Researcher: What is the target, and where does the binder sit on it?

Modeller: It is a Paenibacillus protein with an ATP-dependent DNA ligase family domain, and the sequence may cover only that domain. The binder, a nanobody, sits against a helix and the neighbouring loops.

Researcher: Here is the target sequence: MAPRTSPVIPTGPEWGYQIKWDGVRTLVRLDGNGGVEIFSKRVVPRNDRFPEIVELLSPLRIGACVLDGEIAYFDGKRPNFQRVLVGVNRKKFDDNLIFVAFDMLYDDGEDIRQLPFKDRFAKLAERLPVKTPRLFVTDLMHDGPALWEWVNTREWEGIISKRLDSPYV

And the starting nanobody: QVQLQESGGGLVQAGGSLRLSCAASGITIDEAVLAWYRQTPGKQRERIAIINANGNTKYVDSVKGRFTISRDDAKNTMYLQMNSLIPEDTAVYYCNLLELIGGSMLDFWGRGTQVTVSS

What holds them together?

Modeller: The nanobody's three CDR loops gather around the target helix bearing Ala146, Glu149, Trp150 and Arg154, while its framework meets target Asp143. Numbering is sequential along each chain, with no antibody scheme. All structures and verdicts here come from computation, not from measured binding.

Researcher: Should Val33His in CDR1 with Leu100Asp in CDR3 go into affinity maturation?

Modeller: No, the pair is predicted to undermine binding severely. Val33 rests on target Glu149 and Trp150, and Leu100 on target Trp150 and Trp156. The variant has no reliable pose. Polar or charged groups probably suit this aromatic surface poorly, though either edit could be responsible.

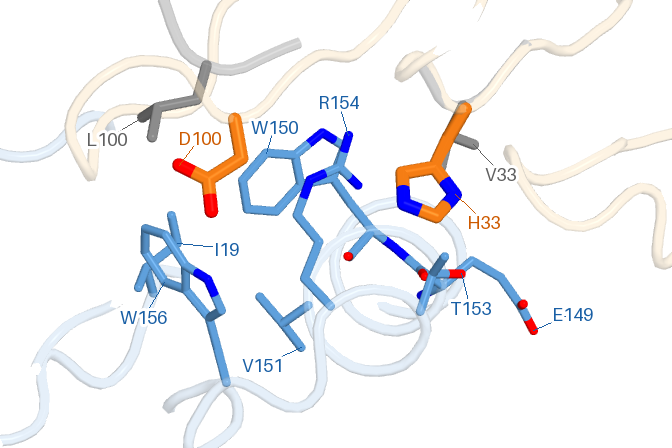
Leu100Asp and Val33His laid onto the earlier pose near target Glu149, Trp150 and Trp156, with old side chains gray, new ones orange and target residues blue. Here and below, any dashes link polar atoms that lie close in one sampled model; only those that persist from model to model count as bonds in the text.

Researcher: If I introduce Met105Leu in CDR3, does binding go down?

Modeller: Yes, predicted binding drops. Met105 nestles among target Met141, Leu147 and Trp150, and its backbone hydrogen-bonds to target Asp139. With leucine, the nanobody cannot be placed confidently. Both residues are hydrophobic, so the likely problem is leucine's shorter, branched shape.

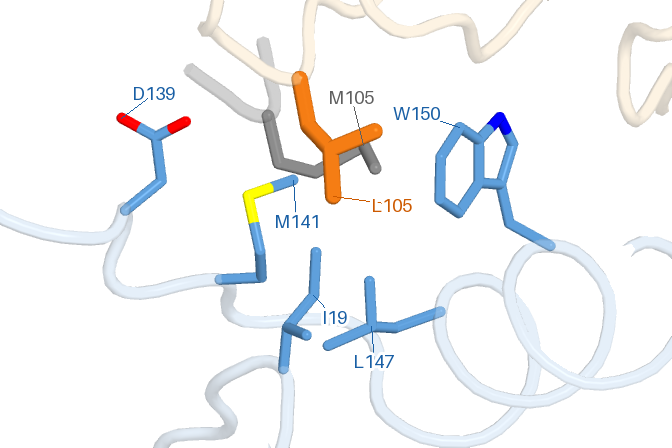
Met105Leu beside target Asp139, Met141, Leu147 and Trp150.

Researcher: Is Met105Phe tolerated without loss of affinity?

Modeller: No, the predicted loss is large, and again no dependable pose emerges. A rigid ring may be unable to follow methionine's path between target Met141, Leu147 and Trp150. This pocket appears to favor a slender, flexible chain.

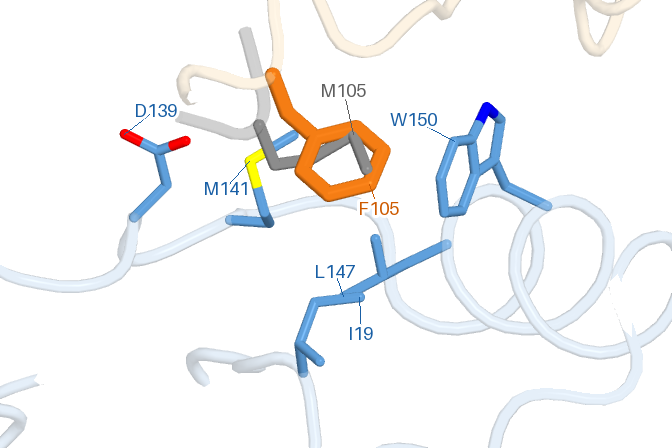
Met105Phe among target Met141, Leu147 and Trp150.

Researcher: Does Val33Pro with Glu99Asn in CDR3 give the target a stronger partner than the current lead?

Modeller: No, a much weaker one is predicted. Glu99 hydrogen-bonds to target Trp150 and forms a salt bridge with target Arg154, which neutral asparagine cannot do. Proline also constrains the backbone where Val33 meets the helix. The variant's pose is uncertain, and the two effects cannot be separated.

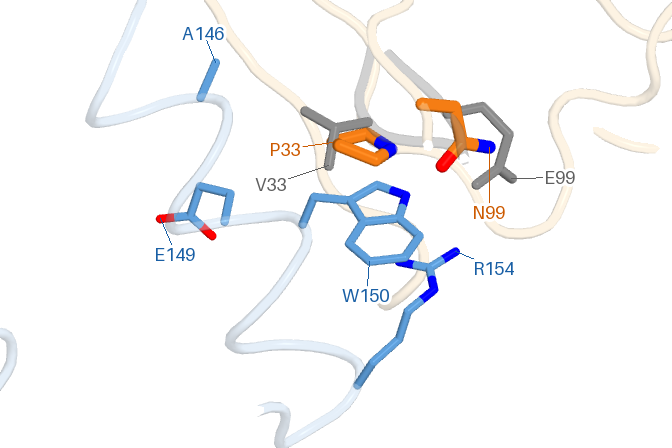
Val33Pro and Glu99Asn laid onto the earlier pose near target Glu149, Trp150 and Arg154.

Researcher: Would Glu99Ala with Met105Leu be a stronger or weaker candidate?

Modeller: Far weaker in the prediction, with no trustworthy pose. Met105Leu alone does less harm, which suggests that alanine adds to the damage, plausibly by removing the carboxylate that engages target Trp150 and Arg154.

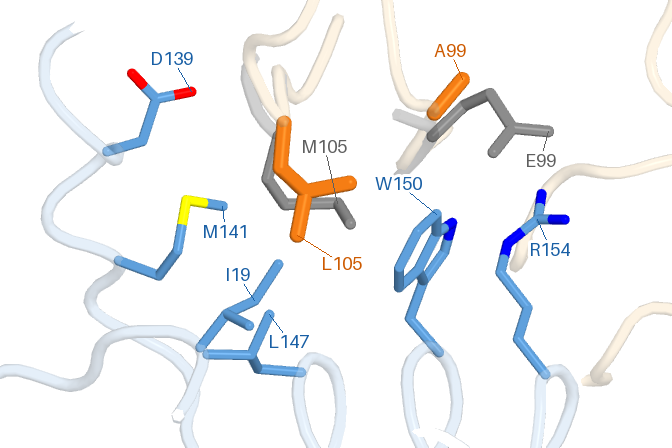
Met105Leu and Glu99Ala near target Met141, Leu147, Trp150 and Arg154.

Researcher: How does Leu98Gln in CDR3 compare with the current lead?

Modeller: It is predicted to underperform badly. Leu98 lies against target Ala146, and with glutamine no convincing pose remains. Alanine's methyl group offers an amide no hydrogen-bond partner, so this spot probably needs a nonpolar side chain. The starting nanobody is still the current lead.

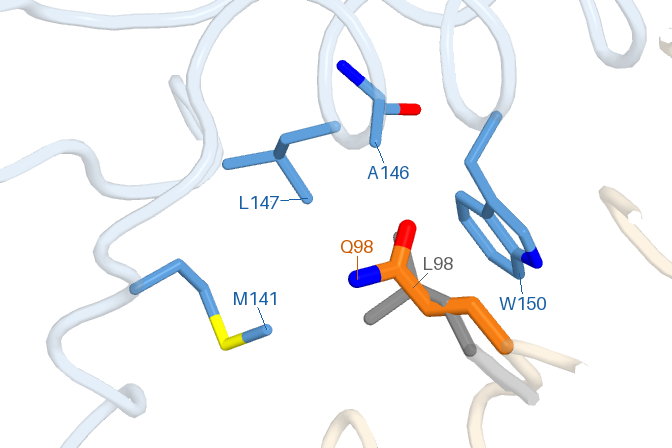
Leu98Gln near target Met141, Ala146, Leu147 and Trp150.

Researcher: Should Glu99Asp with Asp107Lys, both in CDR3, go into affinity maturation?

Modeller: They are optional, as predicted binding is about the same. Asp99 preserves the hydrogen bond to target Trp150 and the salt bridge to Arg154, so a shorter acid seems to serve. Asp107 only grazes target Met141, whereas Lys107 forms a salt bridge with target Asp143. Meanwhile, nanobody Ile50 loses contact with target Glu149. Neither edit is kept.

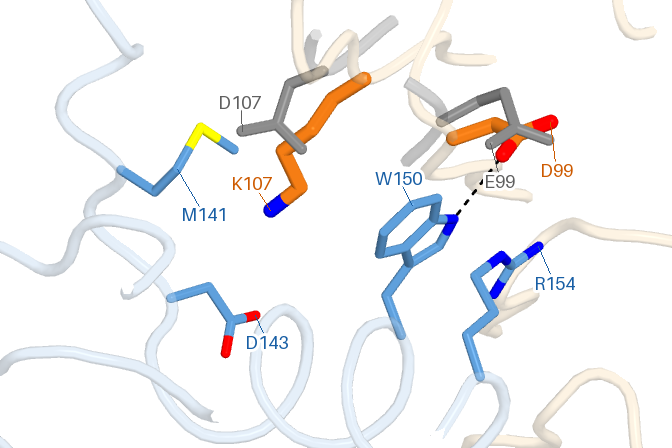
Glu99Asp and Asp107Lys with target Met141, Asp143, Trp150 and Arg154.

Researcher: If I introduce Thr57Ala in CDR2 with Leu100Met, does binding go down?

Modeller: No, predicted binding goes up, and this becomes the current lead. Met100 keeps leucine's contacts with target Trp150 and Trp156 and also reaches Trp21. Nanobody Asn52 gains packing on target Thr153. Position 57 has no lasting target contact before or after. Methionine's flexible, sulfur-bearing chain suits aromatic rings, a plausible explanation, although the edits come together.

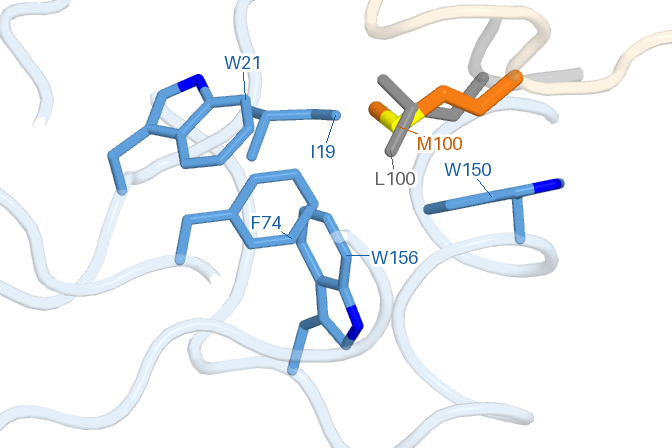
Leu100Met near target Trp21, Trp150 and Trp156.

Researcher: Is Asn52His in CDR2 with Met105Val tolerated?

Modeller: No, predicted affinity falls sharply, and the pose becomes unreliable. Asn52 hydrogen-bonds to target Glu149 and touches Thr153, where histidine may be too bulky. Met105 in the current lead extends as far as target Ile19, a reach that short, branched valine probably lacks. Either change could account for the loss.

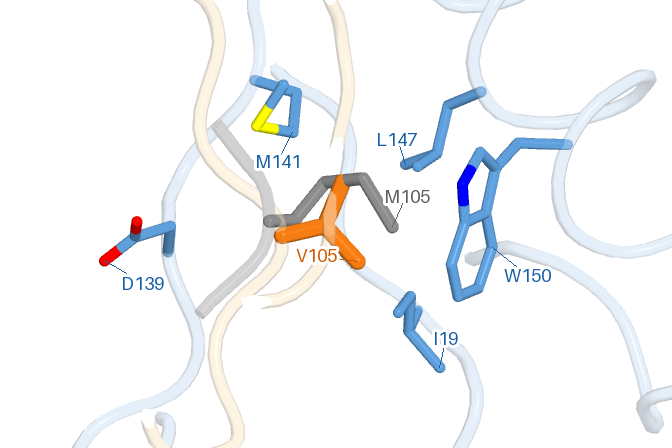
Met105Val near target Ile19, Met141, Leu147 and Trp150.

Researcher: Does Glu31Asp in CDR1 with Met100Leu give the target a stronger partner?

Modeller: No, the prediction is a weaker one. Asp31 retains the backbone hydrogen bond to target Arg154 but loses the salt bridge that Glu31 makes with it in the current lead. Leu100 still touches target Trp150 and Trp156 but gives up Trp21. This variant alone cannot show which loss matters.

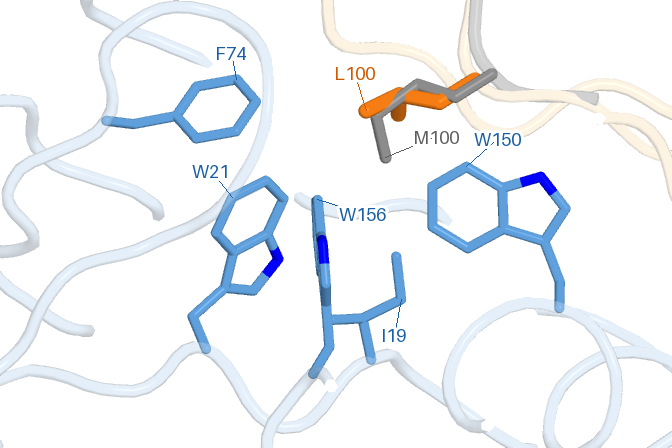
Met100Leu beside target Trp21, Trp150 and Trp156.

Researcher: Would Asn52Tyr with Leu98Ile be stronger or weaker?

Modeller: Much weaker, by prediction, with no credible pose. Tyrosine puts a large ring where Asn52 fits against target Glu149 and Thr153, and isoleucine shifts the branch point of the side chain covering target Ala146. Crowding is possible at either place.

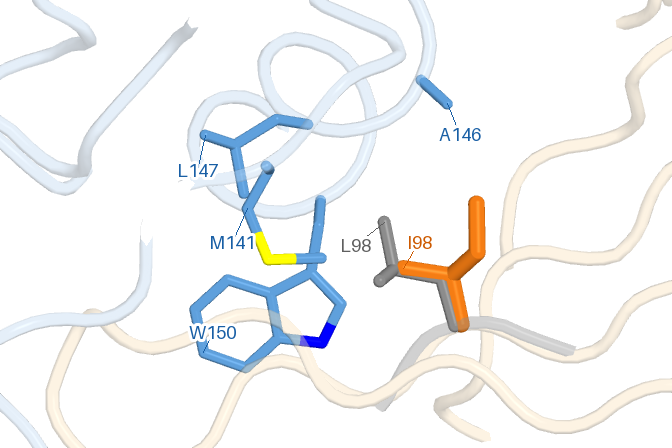
Leu98Ile laid onto the earlier pose near target Ala146, Leu147 and Trp150.

Researcher: How does Gly102Asp in CDR3 compare with the current lead?

Modeller: It is expected to match it, and is not kept. Gly102 has no persistent target contact, and aspartate merely brushes target Lys131. An opposite charge nearby seems to offer little without a settled salt bridge.

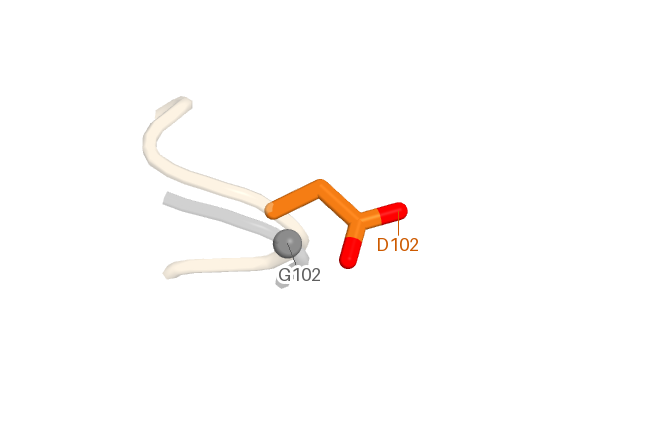
Gly102Asp, with no target residue close enough to be drawn.

Researcher: Should Leu98Ile with Met100Phe go into affinity maturation?

Modeller: No, they are predicted to weaken binding. Ile98 still covers target Ala146. Phe100 keeps target Trp21, Trp150 and Trp156 and adds Phe74 and Phe136, while nanobody Asn52 loses its packing on target Thr153. The contacts do not clearly explain the decline, and broader contact need not mean better fit. Since a pose survives with Ile98 here, Asn52Tyr probably contributes to the earlier collapse.

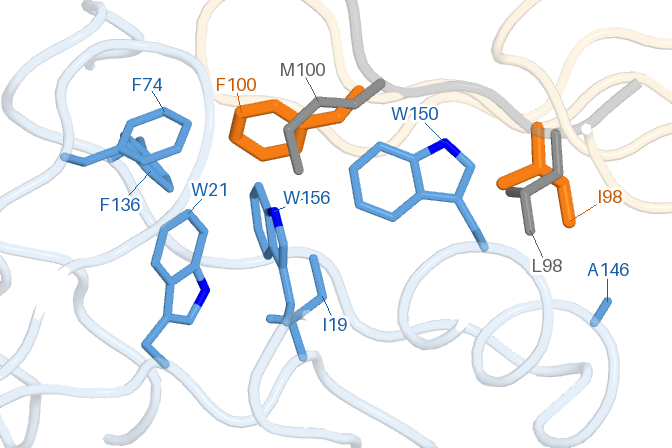
Met100Phe and Leu98Ile with target Trp21, Phe74, Phe136, Ala146, Trp150 and Trp156.

Researcher: If I introduce Asn54Arg in CDR2 with Asp107Phe, does binding go down?

Modeller: No, it is predicted to rise, and both edits enter the current lead. Asn54 hardly meets target Thr153, whereas Arg54 lies against it, hydrogen-bonds to its backbone and forms a salt bridge with target Glu155. Phe107 turns a glancing contact with target Met141 into packing on Met141, Asp143 and Ala146, and removes a negative charge near Asp143. Either edit, or both, could supply the gain.

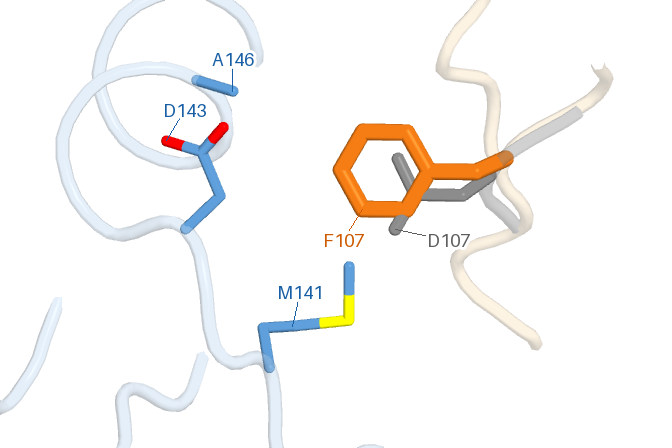
Asp107Phe against target Met141, Asp143 and Ala146.

Researcher: Is Gly103Met in CDR3 tolerated without loss of affinity?

Modeller: Yes, and predicted affinity even improves greatly, making this the current lead. Gly103 only skims target Phe136 and Asp139. Methionine settles against target Phe74, Lys131 and Phe136, probably burying nonpolar surface that glycine leaves uncovered. As the only edit, it can take the credit.

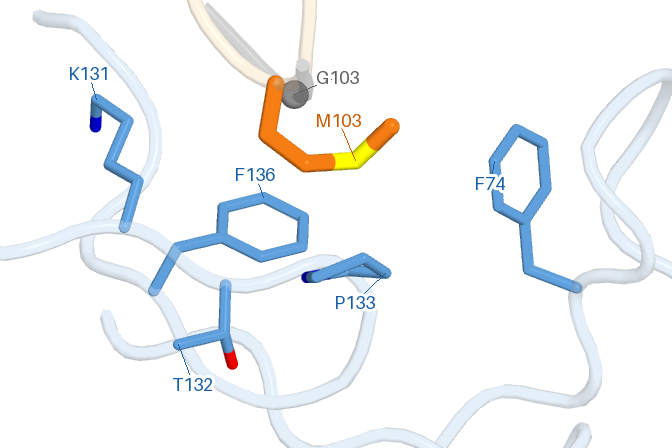
Gly103Met near target Phe74, Lys131 and Phe136.

Researcher: Does Glu31Ser give the target a stronger partner?

Modeller: No, an equivalent one is predicted, so Glu31 stays. Serine loses the salt bridge with target Arg154 but keeps the backbone hydrogen bond to it. That salt bridge appears dispensable.

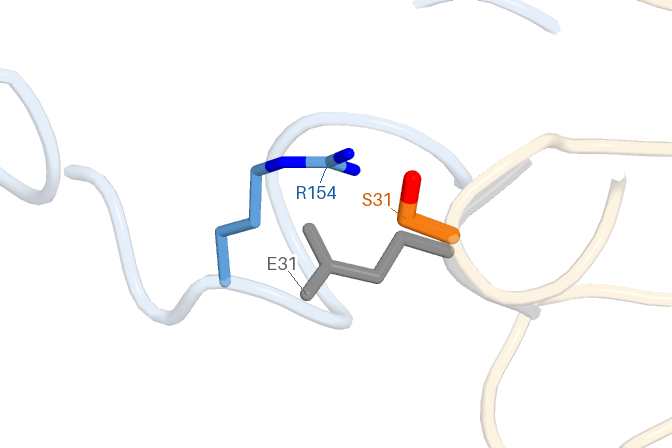
Glu31Ser beside target Arg154.

Researcher: Would Glu99Tyr be a stronger or weaker candidate?

Modeller: Weaker, according to the prediction. Tyrosine makes only slight contact with target Trp150, giving up both the hydrogen bond there and the salt bridge with Arg154. Nanobody Glu31 also loses its backbone bond to Arg154, and Met103 slips off target Lys131. The acid at 99 seems to help hold the surrounding loops in place.

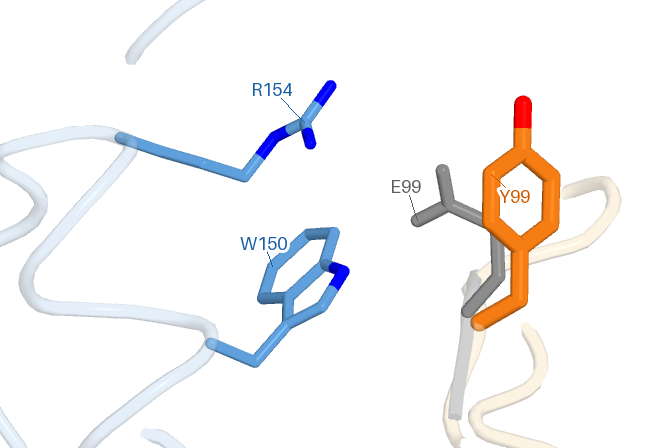
Glu99Tyr beside target Trp150 and Arg154.

Researcher: How does Glu31Asp alone compare with the current lead?

Modeller: It is predicted to match it, and is not adopted. The backbone bond to target Arg154 persists, while the salt bridge and Met103's contact with target Lys131 disappear. Although the background differs, this points to Met100Leu as the likelier cause of the drop when those edits are paired.

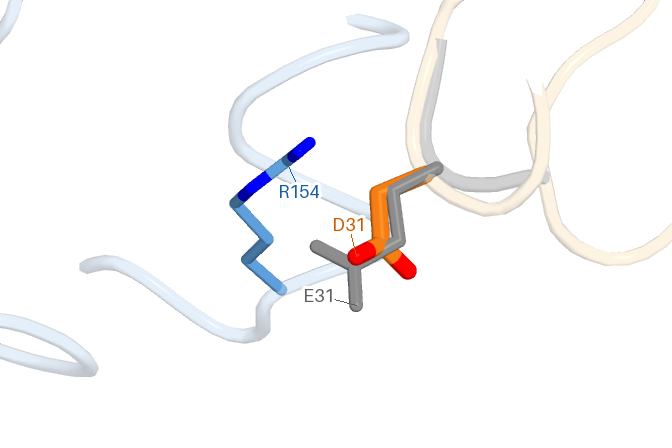
Glu31Asp beside target Arg154.

Researcher: Which design is best overall?

Modeller: The one carrying Asn54Arg, Thr57Ala, Leu100Met, Gly103Met and Asp107Phe. It is predicted to bind far better than the start, with a confidently modelled interface. Its sequence is: QVQLQESGGGLVQAGGSLRLSCAASGITIDEAVLAWYRQTPGKQRERIAIINARGNAKYVDSVKGRFTISRDDAKNTMYLQMNSLIPEDTAVYYCNLLEMIGMSMLFFWGRGTQVTVSS

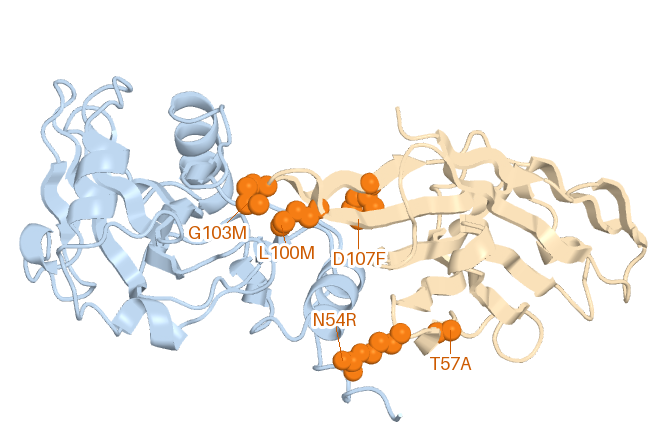
The final complex, with the target pale blue, the binder pale orange and side chains that differ from the start as orange spheres.

Researcher: What does this target want from a binder?

Modeller: The predictions favor flexible nonpolar side chains in CDR3: Met105 among target Ile19, Met141, Leu147 and Trp150, Met103 against target Phe74 and Phe136, and probably Met100 on target Trp150 and Trp156. They also favor leucine at 98 over target Ala146 and an acid at 99 for target Trp150 and Arg154. Arg54, reaching target Glu155, and Phe107, on target Met141 and Ala146, are favored as a pair.

Nanobody Tyr37 and Arg47 hold target Asp143, and Lys58 pairs with target Glu149, though no variant tests them. Positions 31 and 102 appear forgiving.

The predictions argue against branched or aromatic residues at 105, a polar amide at 98 and losing the acid at 99. With less certainty, because those edits come in pairs, they discourage rings at 52, replacing Val33, and aspartate or phenylalanine at 100.